# Designing a minibinder for ClpC1

The target is ClpC1, the ATP-binding subunit of the ATP-dependent Clp protease from Actinomycetes.

Target sequence: MFERFTRDAREAVVGAQQVARETRSATIDTRHLLVSLVDGGGPVPDMLRSAGLRPDDVSARARRSLTSGEPLDADALAAVGVDLAEVRRQTDQVFGAGALDRAGRRPSRRGGHVPFARDAKKALELALREAVRLHDKGIGTRHLLLGLLRADSPGGRVLETALHDAGTDVPALRAAVERPDAA

Starting binder: SERERLEAEFARLIARIGEIKNRGLSDADFDEAYATMFQLVQVGFRYAATFPGRDPEEVYDRLTDRLYD

This is the structural model for those sequences.
């Protein structure tokens, strides 16, 4: 049996589901995946350090974005509307926790797992493309990180903002990620 | 045309990957998702090959953006 996703990569994806439940999210997006990559096992924290980031700062940024809604400074109208609309769509604000159960209940009795948002689905597909480009034998946590950077995604924006604030950039992070034993 | 067939196949594989992910996160689900994603990448680059003189990665990215949009 070939393990095409490494154990760490599978655990990161599973962990993203847990993050979505903890934050009462209607979908798993790349912010949940980023939190799981940073807080879970595997080489991502060291890669972030090699790129000049603090892993706990990256995780905290992603969690703040998930618990306080989308970045308000991106669009004040969108942020206010997204907060109200997110509660209405995400949690079915008439029912609160029932929105997550309804999302998991649509195929009826399959359980209450949180579905993946479009950006997270794209990030997983891009992770495979990165693994192929690097001539790797499967999808590891570093490929998941590369995928979310390419997916034009909320998690990618959290990383880009953190990189900018640290005085570095996406190319420096990619270099660290592509060479996991960097210094 | 072959380009149109490949685009339709790419769209179907995207939908199937979404369906697999909505079922669960067992090892079997990951294995099926990987196999389907591998097909998607093959189809995507075959689609890109129908555009001579273009960067295959750029063509693939444009296709992805259009279909995930």
């Amino acid at each position: 049996m070939f393990e095409r996703f490494t154990r760490d990569a599978r655990e990161a994806v599973v962990g993203a589901q847990q993050v979505a439940r903890e934050t009462r999210s209607a979908t798993i997006d790349t912010r949940h995946l980023l939190v799981s990559l940073v807080d879970g096992g595997g080489p991502v924290p060291d890669m972030l350090r090699s790129a000049g980031l603090r892993p706990d700062d990256v995780s905290a940024r992603a969690r703040r974005s998930l618990t306080s809604g989308e970045p308000l400074d991106a669009d004040a109208l969108a942020a206010v509307g997204v907060d109200l609309a997110e509660v209405r769509r995400q949690t079915d604000q008439v029912f609160g926790a029932g929105a997550l159960d309804r999302a998991g209940r649509r195929p009826s009795r399959r359980g209450g797992h949180v579905p993946f948002a479009r950006d997270a689905k794209k990030a997983l597909e891009l992770a495979l493309r990165e693994a192929v480009r690097l001539h790797d034998k499967g999808i590891g946590t570093r490929h998941l990180l590369l995928g979310l950077l390419r997916a034009d995604s909320p998690g990618g924006r959290v990383l880009e903002t953190a990189l900018h604030d640290a005085g570095t950039d996406v190319p420096a992070l990619r270099a660290a990620v592509e060479r996991p034993d960097a210094a | 045309s072959e380009r149109e067939r490949l685009e339709a196949e790419f769209a179907r594989l995207i939908a199937r990957i979404g369906e697999i992910k909505n079922r669960g996160l067992s090892d079997a689900d990951f294995d099926e998702a990987y196999a389907t994603m591998f097909q998607l990448v093959q189809v995507g680059f075959r689609y890109a090959a129908t555009f001579p003189g273009r960067d295959p990665e750029e063509v693939y990215d444009r296709l992805t953006d259009r279909l995930y949009d």

All structures and outcomes here come from computational predictions of the binding interface, not from measurements.

## Helices 2 and 3 of the binder

Q: The starting binder is our first working design. Its F30 rests against target F5, R10, V13 and V14. What does F30L do?

A: Predicted binding is reduced. The candidate cannot be placed reliably on the target, so its contacts are unknown. Leucine probably fills this largely hydrophobic patch less well than an aromatic ring. F30 stays.

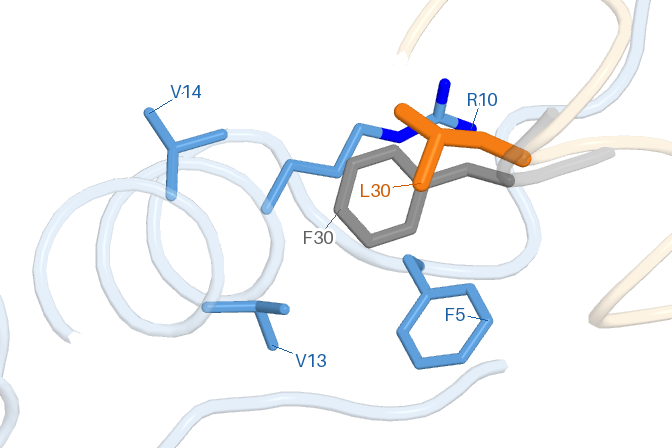
F30L overlaid on the working design's pose, with the old side chain gray, the new one orange, and target F5, R10, V13 and V14 blue. Dashes in these pictures mark polar contacts in a single prediction; the text goes by what most predictions agree on, which may be fewer bonds.

Q: Binder D61 forms salt bridges with target R129 and R150. How does D61E fare?

A: It underperforms in silico, with no dependable bound structure, so D61 stays. The charge is the same, which suggests that glutamate's extra carbon positions it less well.

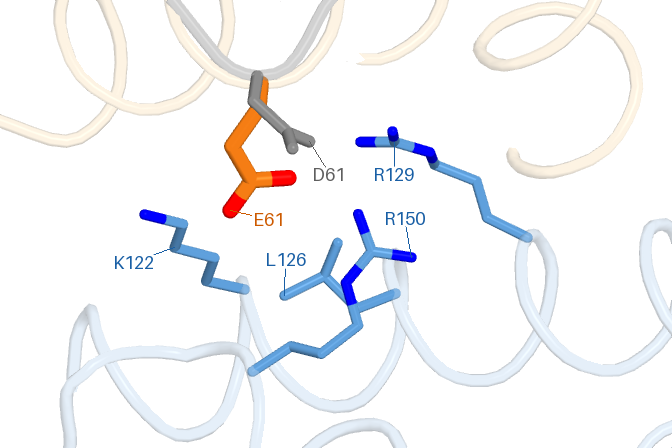
D61E overlaid near target K122, L126, R129 and R150.

Q: Binder T64 touches target K122. What happens with T64K?

A: The result is a predicted loss, and the replacement is dropped. Its placement is uncertain, but lysine may meet repulsion from K122 without making a compensating contact.

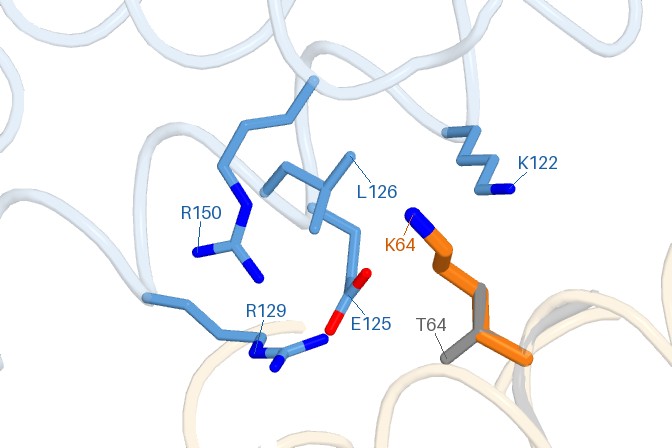
T64K overlaid near target K122, E125 and R129.

Q: What about T64E, an acid in place of the same threonine against target K122?

A: Predicted binding is again reduced, and T64 stays. No clear binding mode emerges. Glutamate could pair with K122, but the target's nearby E125 may repel it.

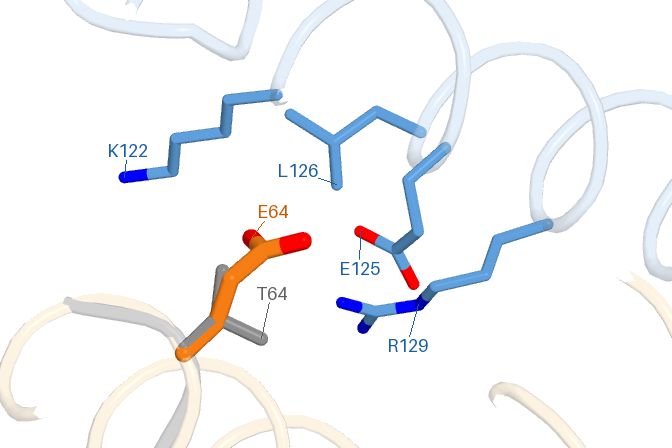
T64E overlaid near target K122, E125 and R129.

Q: Binder Y34 contacts target R4, F5, L128 and I139, while binder M37 meets target F5, L124 and L128. How does Y34R/M37L do?

A: It brings a large predicted loss, and neither replacement is kept. The complex is too uncertain to interpret. Arginine may suit this mostly nonpolar surface poorly, though this candidate cannot separate the two effects.

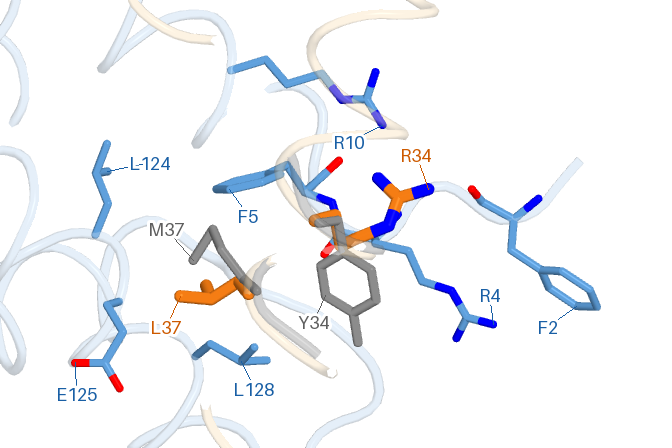
Y34R/M37L overlaid near target R4, F5, L124 and L128.

Q: What if M37Y puts a ring where the binder's methionine meets target F5, L124 and L128?

A: The candidate underperforms in silico and is set aside. Its contacts are unresolved, but a rigid tyrosine may be too bulky for this space.

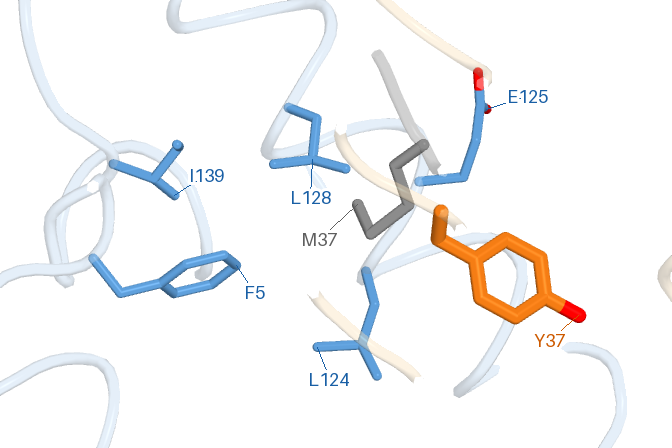
M37Y with target F5, L124, E125 and L128.

Q: Binder D27, early in helix 2, forms salt bridges with target R7 and R10. What follows from D27L?

A: Predicted binding is reduced, so D27 remains. There is no trustworthy model of the complex, but leucine cannot form salt bridges, which likely accounts for the loss.

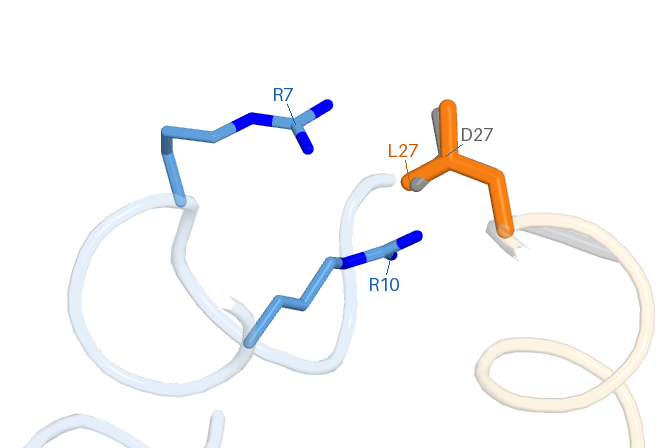
D27L overlaid near target R7 and R10.

Q: D27Y/Y60D replaces that same partner of target R7 and R10, along with binder Y60, which hydrogen-bonds to target E125 and lies against E125 and R129. What is the effect?

A: Predicted binding is sharply reduced, and both replacements are discarded. The candidate has no settled position on the target. Plausibly, it gives up the arginine pairings while pointing an acid at E125, though each replacement's share is unknown.

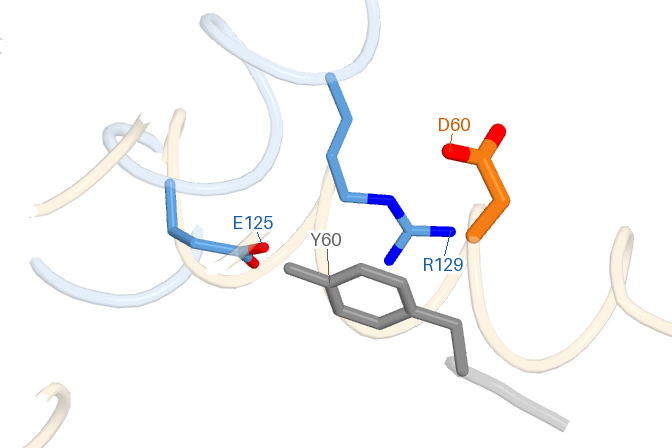
Y60D overlaid near target E125 and R129.

Q: Binder Y34 lies across target R4, F5, L128 and I139. How does Y34D compare?

A: It gives a predicted loss, so tyrosine stays. The new contacts cannot be read reliably, but a short, charged side chain probably covers these hydrophobic residues poorly.

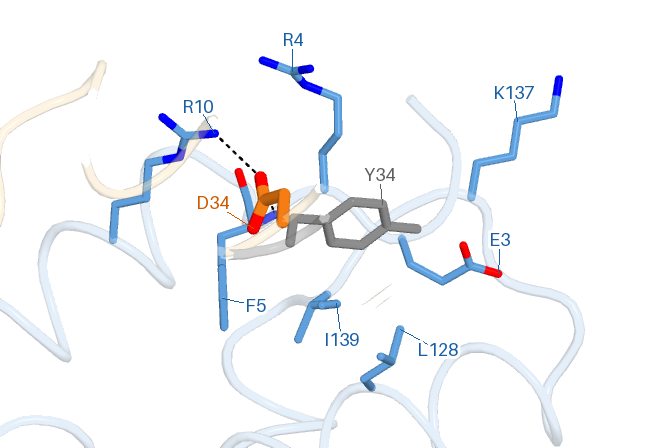
Y34D with target R4, F5, L128 and I139.

Q: D27R reverses the binder charge paired with target R7 and R10. What results?

A: The candidate underperforms in silico, leaving the working design as it is. No convincing complex is predicted, and repulsion among the arginines is a likely cause.

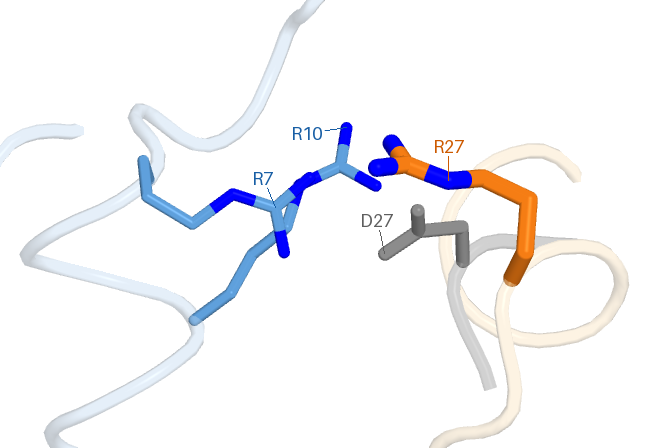
D27R overlaid near target R7 and R10.

## The target surface around F116, L124 and L128

Q: On helix 1, binder K21 leans on target F116 and L124. What does K21L do?

A: It delivers a large predicted gain and joins the working design. L21 touches the same residues, probably matching their nonpolar surface without the cost of partly burying a charge. Elsewhere, binder N22 gains contact with target P115, and binder F38 with target L128.

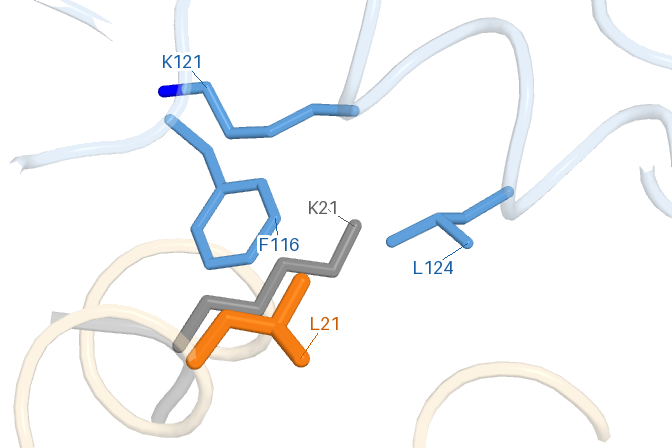
K21L with target F116, K121 and L124.

Q: Binder M37 sits against target F5, L124 and L128. How does M37L fare by itself?

A: Predicted binding is improved, and the replacement is carried forward. L37 keeps target F5 and L124 and trades L128 for E125. Its compact, less flexible side chain may fit more readily. This points to Y34R as the problem in the earlier pair, although that candidate also lacks K21L.

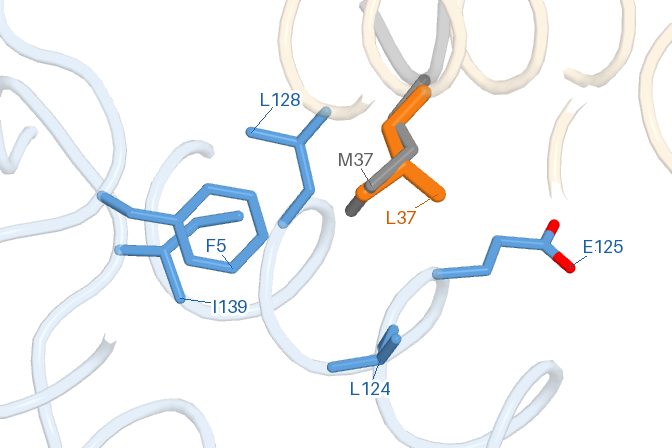
M37L with target F5, L124, E125 and L128.

Q: Binder Y34 now hydrogen-bonds to the backbone of target E3, besides touching R4, F5, L128 and I139. Binder L37 meets target F5, L124 and E125. What comes of Y34M/L37M?

A: The candidate underperforms by a wide margin in silico, so Y34 and L37 remain. M34 touches target E3, R4, F5 and I139 but loses the hydrogen bond and L128, while M37 shifts from target E125 back to L128. Binder L21 and N22 gain backbone hydrogen bonds to target H113. Undoing M37L probably explains part of the loss, and removing the tyrosine may add to it.

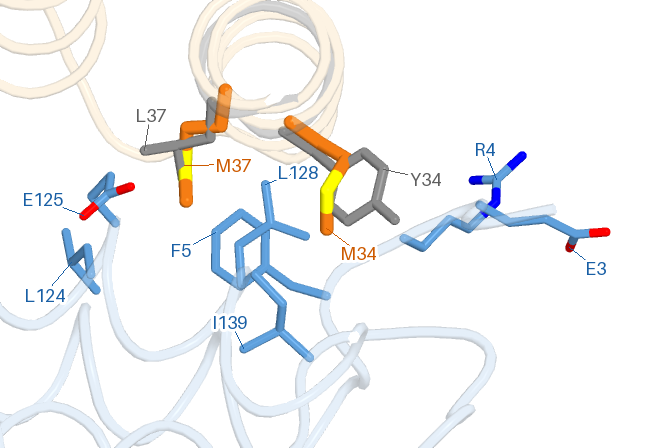
Y34M/L37M with target E3, F5, L124, L128 and I139.

## Around target E125 and F5

Q: Binder F38 touches target L128, and binder T64 touches target K122. What is the effect of F38K/T64R?

A: The pair outperforms the working design in silico and is adopted. K38 only grazes L128. R64 contacts target K122 and forms a salt bridge with E125, despite the nearby positive charges of K122 and R129. Binder F45 gains contact with target R129, and binder L21 picks up a backbone hydrogen bond to target H113 and packing against L124. Binder D61 loses its bridge to target R150, and binder Y68 its contact with target E125.

Arginine's long reach and broad charged tip may engage E125 better than lysine can, but neither replacement is tested alone, so the credit belongs to the pair.

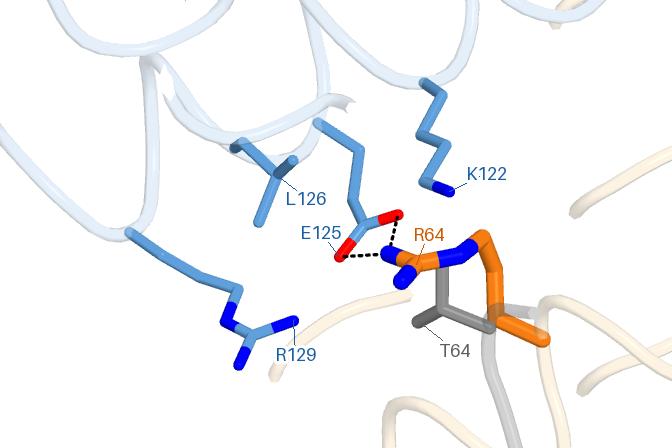
T64R with target K122, E125, L126 and R129.

Q: Binder F30 covers target F5, R10, V13 and V14, while binder Y60 hydrogen-bonds to target E125 and rests against it and R129. What does F30Q/Y60Q do?

A: A large predicted loss follows, and both rings are retained. The bound arrangement is uncertain. Glutamine probably cannot replace the broad packing surface of an aromatic ring, though the loss cannot be divided between the positions.

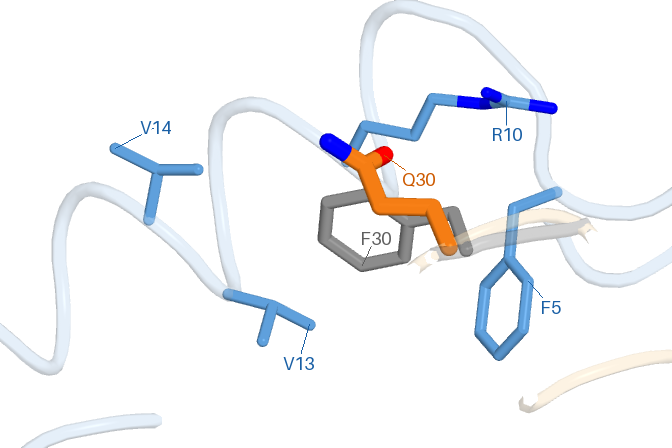
F30Q overlaid near target F5, R10, V13 and V14.

## The whole interface

The best candidate of the series carries K21L/M37L/F38K/T64R. It shows a large predicted gain over the start, and its interface is modelled with confidence.

Final binder: SERERLEAEFARLIARIGEILNRGLSDADFDEAYATLKQLVQVGFRYAATFPGRDPEEVYDRLRDRLYD

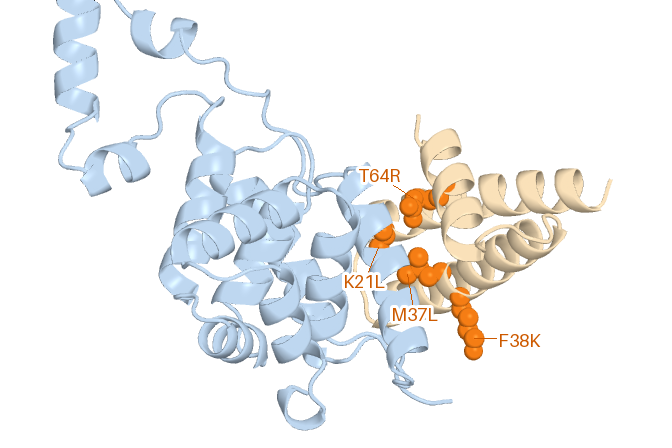
The final complex, with the target pale blue, the binder pale orange, and the side chains that differ from the start as orange spheres.

The predictions favor hydrophobic contacts bordered by matched charges. On the binder, that means leucine at 21 against target F116 and L124, leucine at 37 against target F5 and L124, phenylalanine at 30 over target V13 and V14, and tyrosine at 34 beside target L128 and I139.

They also favor aspartate at binder position 27, facing target R7 and R10, and at 61, facing target R129. Binder Y60 and R64 engage target E125, although Y60 is changed only in paired replacements and R64 is supported only together with K38.

The predictions argue against charge at binder positions 21 and 34, removing the rings at 30 or 34, tyrosine at 37, losing the acid at 27, lengthening it at 61, and lysine or glutamate at 64.